Interviewer: What surface does this antibody Fv cover?

Designer: A patch of strands, loops and a little helix on a KTSC domain-containing protein from Bacillaceae, mixing charged and hydrophobic side chains. Every structure and outcome here is computed, not measured.

Interviewer: The target sequence is: MEVTELKDDYFNSIGYDDTNKQLHVRFQSGRYVIYYEVRKSEYLGLISNNQTKKFFQEEIEPAFPHDVVNE

The starting binder is: VH: EVQLVQSGAEVKKPGSSVKVSCKASGGTFSDYNISWVRQAPGQGLEWMGVIFLFSGRTNYAQKFQGRVTITADESTSTAYMELSSLRSEDTAVYYCARGESRGITIAYWGQGTLVTVSS VL: NFMLTQPHSVSESPGKTVTISCTRSSGSIGDRMVQWYQQRPGSAPTTVIYEDDERPSGVPDRFSGSIDSSSNSASLTISGLKTEDEADYYCQSREGGKSPRVFGGGTKLTVL

Structure prediction before any mutation:
Amino acid sequence: MEVTELKDDYFNSIGYDDTNKQLHVRFQSGRYVIYYEVRKSEYLGLISNNQTKKFFQEEIEPAFPHDVVNE
Amino acid sequence: EVQLVQSGAEVKKPGSSVKVSCKASGGTFSDYNISWVRQAPGQGLEWMGVIFLFSGRTNYAQKFQGRVTITADESTSTAYMELSSLRSEDTAVYYCARGESRGITIAYWGQGTLVTVSS
Amino acid sequence: NFMLTQPHSVSESPGKTVTISCTRSSGSIGDRMVQWYQQRPGSAPTTVIYEDDERPSGVPDRFSGSIDSSSNSASLTISGLKTEDEADYYCQSREGGKSPRVFGGGTKLTVL
């Protein structure tokens, strides 16, 4: 799984599992969420975006099924 | 090998509830997600909802919100779908289904459970 | 809300190639992954394509999936048709994270 450490005030890290098409998001709050059915191109679009939080909240969070692993 | 075995056919009266079981074997039960899909006689497939076995969280189709409850029991490796306030339109074969791995994409299907709702 | 429209039936001879279309009524077909299911008479469905064009283990490579953005459709292509391919075929997609998964109306494939 590829992991990008953002270390900003919102994200801790964003990981991508290409085999299972899963986006693993660890927030600075300690919350951990897995998003399903995410293509690699969508992950790459997210981590390369200069407004990563805005892109995530507008394009990822509403678009993909997810599971909250911990709060 | 992955196998999903469902409970037997049921005949129910309008207004009652039904609870269909789906026993999973193969792999670690909590690593998977279980979906429920139904098919009325001569009709197509209709998605009802999913349970994420790792967290126990569920997501239901809006049509069934308030009438469907999907649960799981890790100790018996069994998922359940309960549908309440049954109507004749709920007569269908009910399938449980599981993804290839931890994904929610459906890859393996149970054999189906016929639920007949009649007076 | 959206619909997935499939032809009601298609037919073709053994050994030939058939393509079953699945047209999305609103939103882009390419924005959400498409699955295809085969259901033989009296049997539970089986998955023949997931994630647009991937085959589960045991599904022969004569089954293929594709996406056409210009027609806003997905296609299931079956080459080298065999009589055991005679079945109903359903496409499936979704709208958003909390929206239900939507199935197409199904296509009856007859192998003459």

How do they meet?

Designer: H: and L: mark the binder's heavy and light chains, target residues have no prefix, and numbering is sequential along each chain. CDR-H2 lies along Asp67 to Glu71, H:Ile104 rests on Tyr36, Glu37 and Pro65, and the light chain pairs charges with Glu37 and Arg39. Each variant builds on the best design so far, the incumbent.

Interviewer: Do valine in place of H:Ser55 and histidine in place of H:Gly103 improve predicted binding, or are they a liability?

Designer: A large liability. The serine hydrogen-bonds to Asp67, while the glycine grazes Gln22. Losing the hydroxyl or adding bulk could be responsible, but no reliable pose emerges.

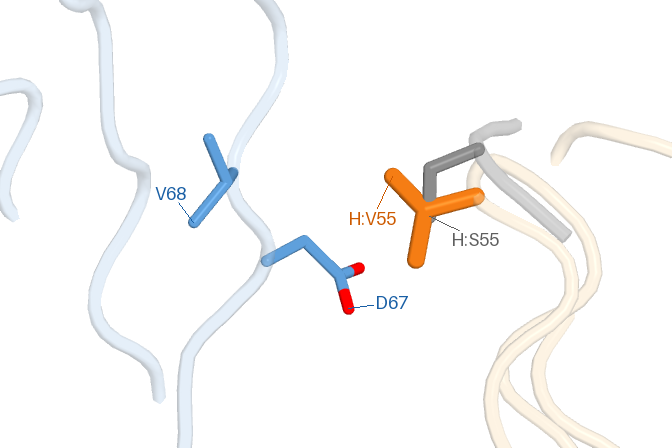
Valine in place of H:Ser55 near Asp67 and Val68, with the old side chain gray, the new orange and target residues blue. Dashes in these pictures mark polar contacts in a single prediction; the description keeps to bonds found in a majority of the models.

Interviewer: Is predicted binding diminished with tyrosine in place of L:Asp52 and lysine in place of L:Arg101?

Designer: Yes, greatly. The originals form salt bridges with Arg39 and Glu37 respectively. Tyrosine lacks the charge and lysine has less reach, though the new contacts are uncertain.

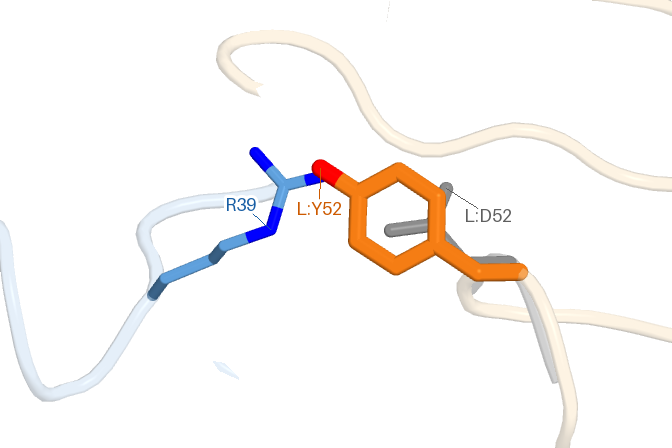
Tyrosine in place of L:Asp52 near Arg39, overlaid on the earlier pose.

Interviewer: True or false: aspartate in place of L:Met33 and serine in place of L:Arg94 would boost affinity.

Designer: False; predicted affinity falls. Methionine lies against Lys21, Glu37 and Arg39, while arginine pairs with Glu37, bonds to Ala63's backbone and covers Phe64 and Pro65. The variant docks differently, with aspartate near the like-charged Glu58 and serine lacking a lasting partner.

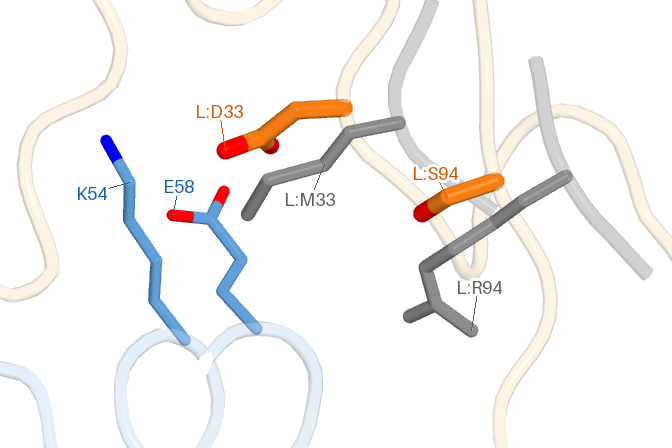
Aspartate in place of L:Met33 and serine in place of L:Arg94, with Lys54 and Glu58, the old binder overlaid on the new pose.

Interviewer: True or false: with asparagine in place of H:Ile104 and methionine in place of L:Arg94, binding is less tight.

Designer: True, as modelled. No pose is dependable, but a polar group probably suits Tyr36 and Pro65 less well, and methionine cannot form the Glu37 salt bridge.

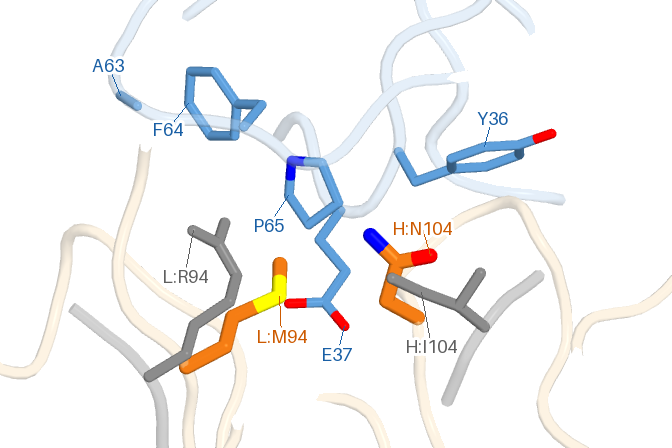
Asparagine in place of H:Ile104 and methionine in place of L:Arg94 near Tyr36, Glu37 and Pro65, overlaid on the earlier pose.

Interviewer: Gain, loss or neutral: glycine in place of both H:Ser101 and H:Arg102?

Designer: A predicted gain, and both carry forward. Serine's hydrogen bond to Asn20 goes, but H:Gly102 bonds through its backbone to Asn20 and Gln22, which arginine only brushes. H:Thr105 meets Glu37, and L:Glu51 pairs with Lys21. A more flexible loop may settle closer.

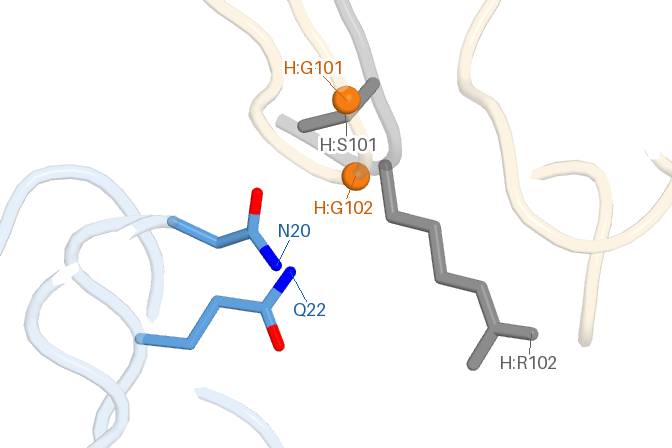
Glycine in place of H:Ser101 and H:Arg102, beside Asn20 and Gln22.

Interviewer: Should aspartate in place of L:Arg32 and valine in place of L:Gly97 bind worse than this incumbent?

Designer: Yes, far worse in the prediction. The arginine only skims Arg39 and Ala63, but the glycine shares a backbone hydrogen bond with Pro62. Valine might crowd that approach, although the pose is unresolved.

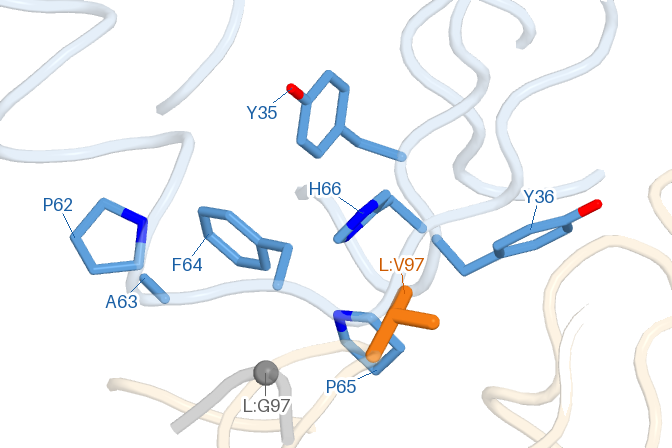
Valine in place of L:Gly97 near Pro62 and Ala63, overlaid on the earlier pose.

Interviewer: Do lysine in place of H:Leu53 and glutamine in place of L:Arg101 help or hurt?

Designer: They greatly improve predicted binding, and both stay. Leucine has no stable contact, whereas H:Lys53 and H:Phe54 now make backbone hydrogen bonds to Asp67, and H:Asn33 bonds to Tyr36. That apparently outweighs losing H:Gly102's bonds and a salt bridge with Glu37, which glutamine merely grazes. Neither change can be credited alone.

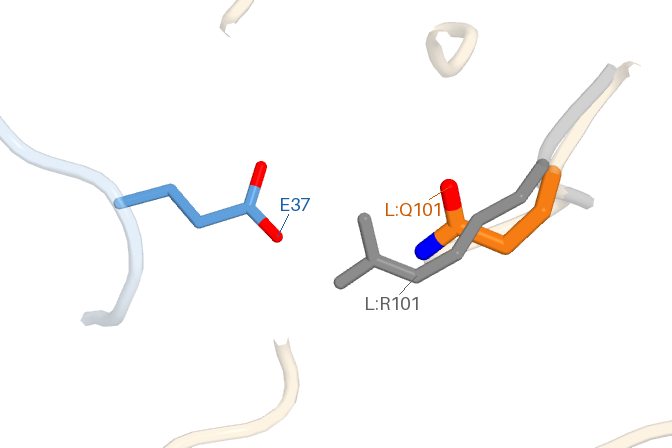
Glutamine in place of L:Arg101, beside Glu37.

Interviewer: Is binding diminished with phenylalanine in place of H:Asn33 and glutamate in place of L:Arg32?

Designer: Yes, sharply, as computed. Phenylalanine forfeits the Tyr36 hydrogen bond, and glutamate hardly reaches Arg39 despite its complementary charge. L:Gly97's bond to Pro62 also disappears.

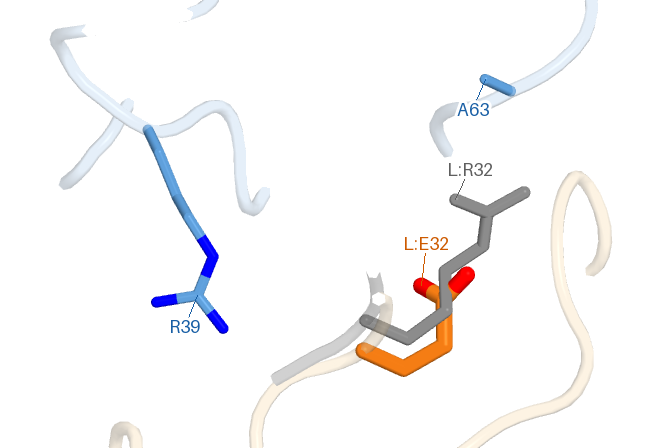
Glutamate in place of L:Arg32, near Arg39 and Ala63.

Interviewer: True or false: proline in place of both H:Phe54 and L:Gly96 would raise affinity.

Designer: False; expected affinity plunges. H:Pro54 still touches Val69 but has no amide hydrogen to offer Asp67, and H:Lys53's bond goes too. L:Pro96, like the glycine, only brushes Pro62 and Ala63.

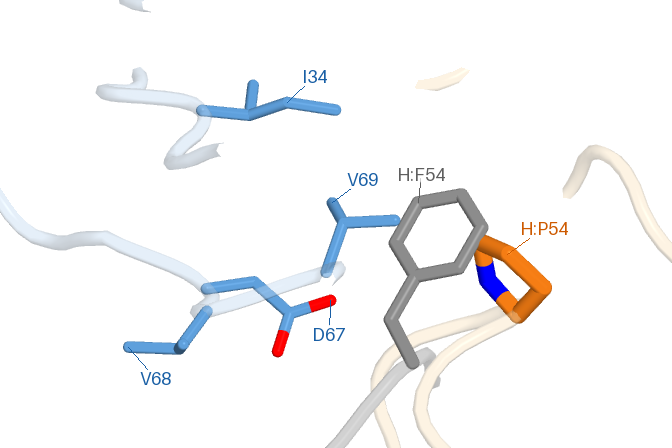
Proline in place of H:Phe54, near Asp67 and Val69.

Interviewer: True or false: arginine in place of H:Lys53 and tyrosine in place of L:Arg94 loosen binding.

Designer: True, by a wide predicted margin. Tyrosine still rests on Glu37 and Pro65, without the salt bridge or Ala63 bond. H:Arg53 makes no lasting contact, and CDR-H2 loses its backbone bonds to Asp67.

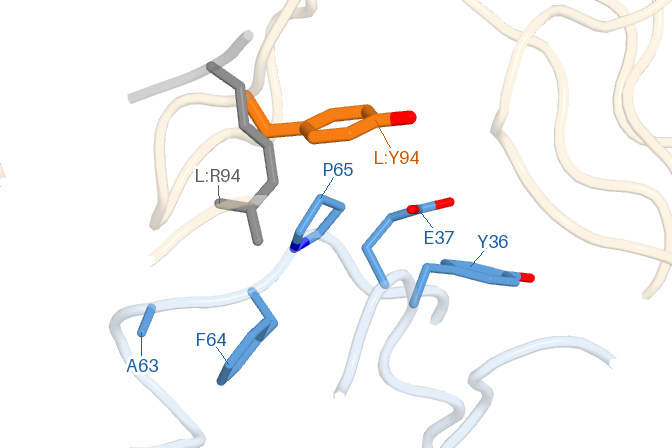
Tyrosine in place of L:Arg94, near Glu37, Ala63 and Pro65.

Interviewer: Gain, loss or neutral: histidine in place of H:Gly102 and leucine in place of L:Arg94?

Designer: A large predicted loss. Leucine cannot reproduce arginine's polar contacts, and histidine may crowd Gln22 and Tyr36, which glycine just touches. Without a trustworthy pose, that remains inference.

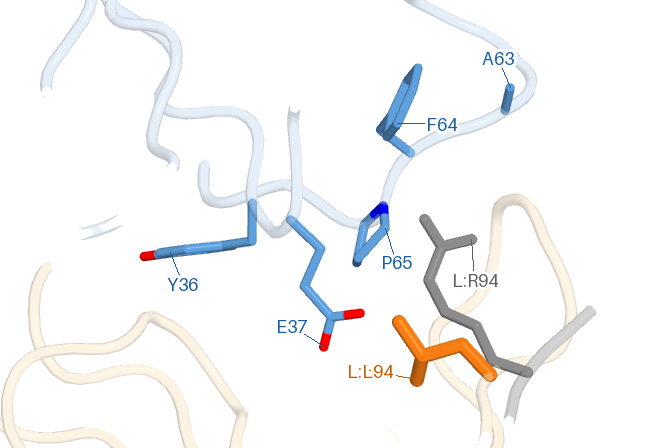
Leucine in place of L:Arg94, near Glu37, Ala63 and Pro65.

Interviewer: Should arginine in place of H:Gly101 and glycine in place of L:Arg32 bind worse than the incumbent?

Designer: Yes, the prediction is worse. H:Arg101 leans on Asn20, which glycine only skims, and L:Gly32 remains marginal near Arg39. H:Phe52 loses contact with His66, but the contacts explain little otherwise.

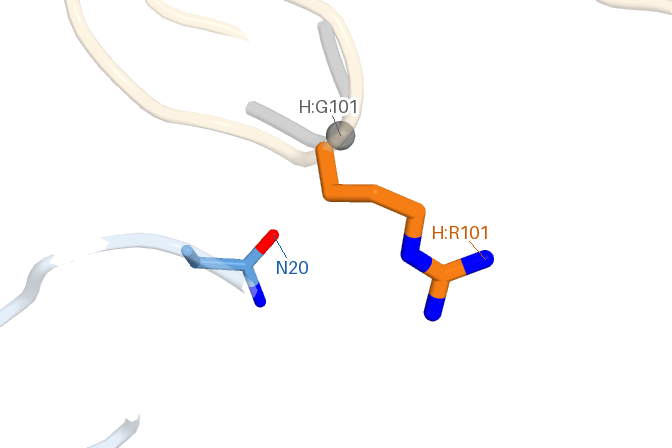
Arginine in place of H:Gly101, beside Asn20.

Interviewer: Are methionine in place of L:Asp31 and tyrosine in place of L:Arg94 an improvement or a liability?

Designer: Neither; predicted binding is about level, so the incumbent stays. Aspartate grazes Arg39 and Glu42, whereas methionine, in a shifted pose, nestles against Glu42, Glu59 and Phe64. That may offset losing arginine's polar contacts and the bonds from H:Asn33 and H:Lys53.

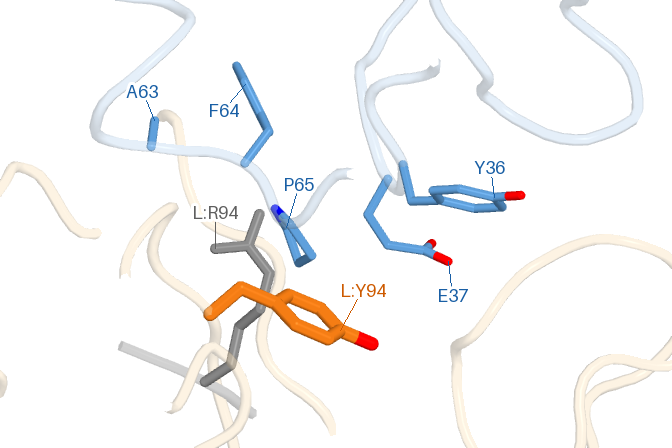
Tyrosine in place of L:Arg94, near Glu37, Phe64 and Pro65.

Interviewer: Is binding diminished with leucine in place of H:Phe54 and serine in place of L:Arg94?

Designer: Yes, modelled binding is far weaker. Leucine keeps Val69 but lets go of Asp67. Serine hydrogen-bonds to Glu37, probably a poor substitute for arginine's charge and its reach to Ala63 and Pro65.

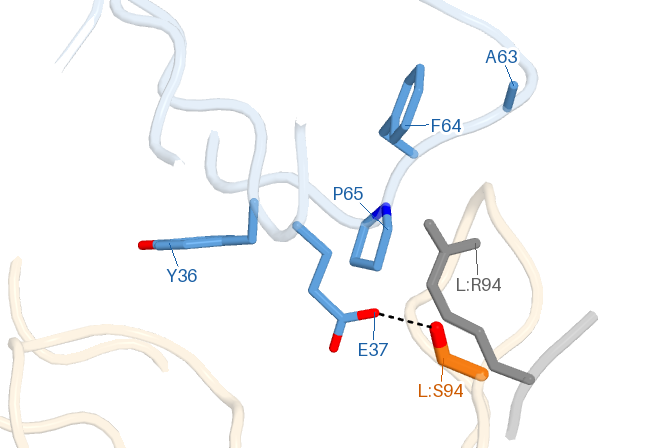
Serine in place of L:Arg94, near Glu37, Ala63 and Pro65.

Interviewer: True or false: arginine in place of H:Asn33 and alanine in place of H:Glu100 would boost affinity.

Designer: False; predicted affinity drops steeply. Arginine trades the Tyr36 hydrogen bond for packing there and a Glu37 salt bridge, while alanine loses a faint Asn20 contact. H:Ile104 comes away from Tyr36, Glu37 and Pro65, plausibly the greater cost.

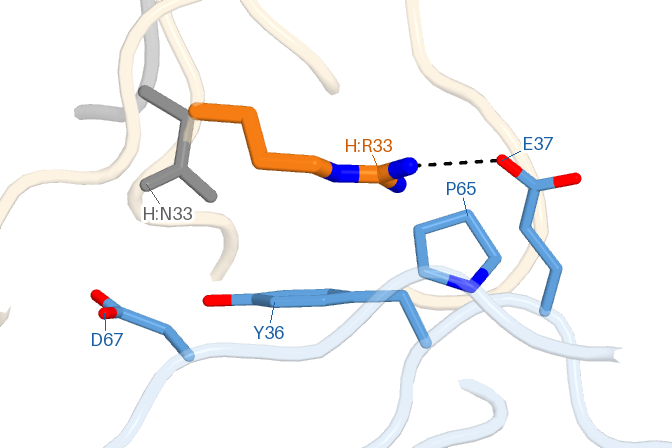
Arginine in place of H:Asn33, near Tyr36 and Glu37.

Interviewer: True or false: tryptophan in place of H:Phe54 and glutamate in place of L:Asp52 weaken binding.

Designer: True, as computed. The pose shifts, and the larger ring leaves Asp67 and Val69 for His24 and Ile34. Glutamate keeps aspartate's charge yet loses the Arg39 salt bridge, suggesting that geometry matters too.

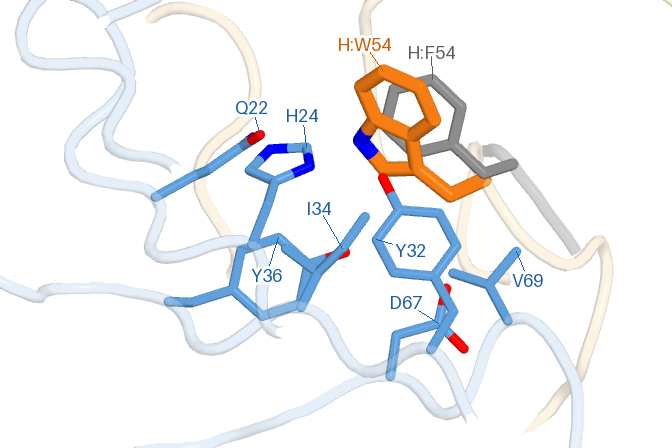
Tryptophan in place of H:Phe54, with His24, Ile34, Asp67 and Val69, the old binder overlaid on the new pose.

Interviewer: Gain, loss or neutral: glycine in place of H:Ala107 and phenylalanine in place of L:Met33?

Designer: A predicted gain, and both are kept. Phenylalanine covers Lys21, Glu37 and Arg39 as methionine does, perhaps fitting their aliphatic stems better, and L:Glu51 gains a salt bridge with Lys21. Neither H:Ala107 nor its replacement steadily touches the target, though an indirect effect is possible.

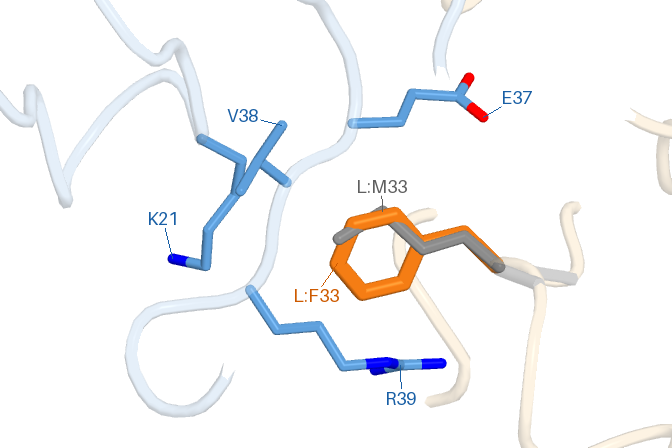
Phenylalanine in place of L:Met33, near Lys21, Glu37 and Arg39.

Interviewer: Should leucine in place of H:Gly101 and phenylalanine in place of L:Arg32 bind worse than this incumbent?

Designer: Yes, weaker binding is expected. Glycine's backbone now bonds to Gln22, and leucine exchanges that for contact with Asn20, seemingly a poor trade. Phenylalanine, like arginine, only brushes Arg39 and Ala63.

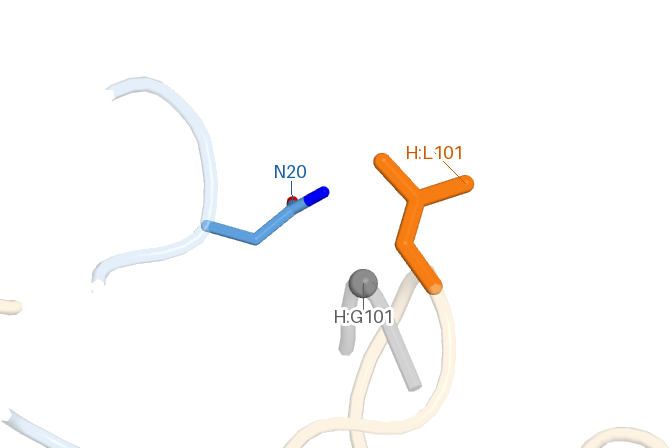
Leucine in place of H:Gly101, beside Asn20.

Interviewer: Which design is best overall?

Designer: The one carrying H:Lys53, H:Gly101, H:Gly102, H:Gly107, L:Phe33 and L:Gln101. It is predicted to bind far better than the start, with a confidently modelled interface.

Its sequence is: VH: EVQLVQSGAEVKKPGSSVKVSCKASGGTFSDYNISWVRQAPGQGLEWMGVIFKFSGRTNYAQKFQGRVTITADESTSTAYMELSSLRSEDTAVYYCARGEGGGITIGYWGQGTLVTVSS VL: NFMLTQPHSVSESPGKTVTISCTRSSGSIGDRFVQWYQQRPGSAPTTVIYEDDERPSGVPDRFSGSIDSSSNSASLTISGLKTEDEADYYCQSREGGKSPQVFGGGTKLTVL

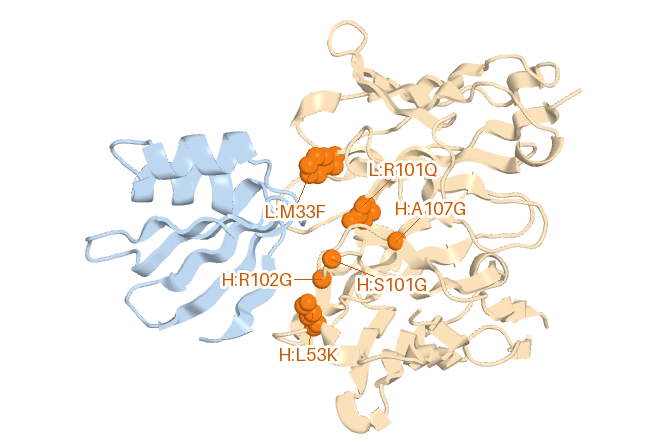
The whole final complex, with the target pale blue, the binder pale orange and side chains that differ from the start as orange spheres.

Interviewer: What does this target want from a binder?

Designer: The predictions favor a CDR-H2 backbone bonded to Asp67, supported by the rings of H:Phe52 and H:Phe54 and the hydroxyl of H:Ser55. Around Tyr36 and Pro65, they favor hydrophobic H:Ile104, with H:Asn33 hydrogen-bonding to the tyrosine. Charges are best matched, L:Arg94 to Glu37, L:Asp52 to Arg39, L:Glu51 to Lys21 and H:Arg57 to Glu71, with L:Phe33 supplying a broad nonpolar face. Glycines suit the close approaches to Gln22 and Pro62.

They disfavor bulk at those glycines and new contacts that displace established ones. No variant replacing L:Arg94 improves predicted binding, though one holds level. Because the changes come in pairs, each single-residue preference remains an inference.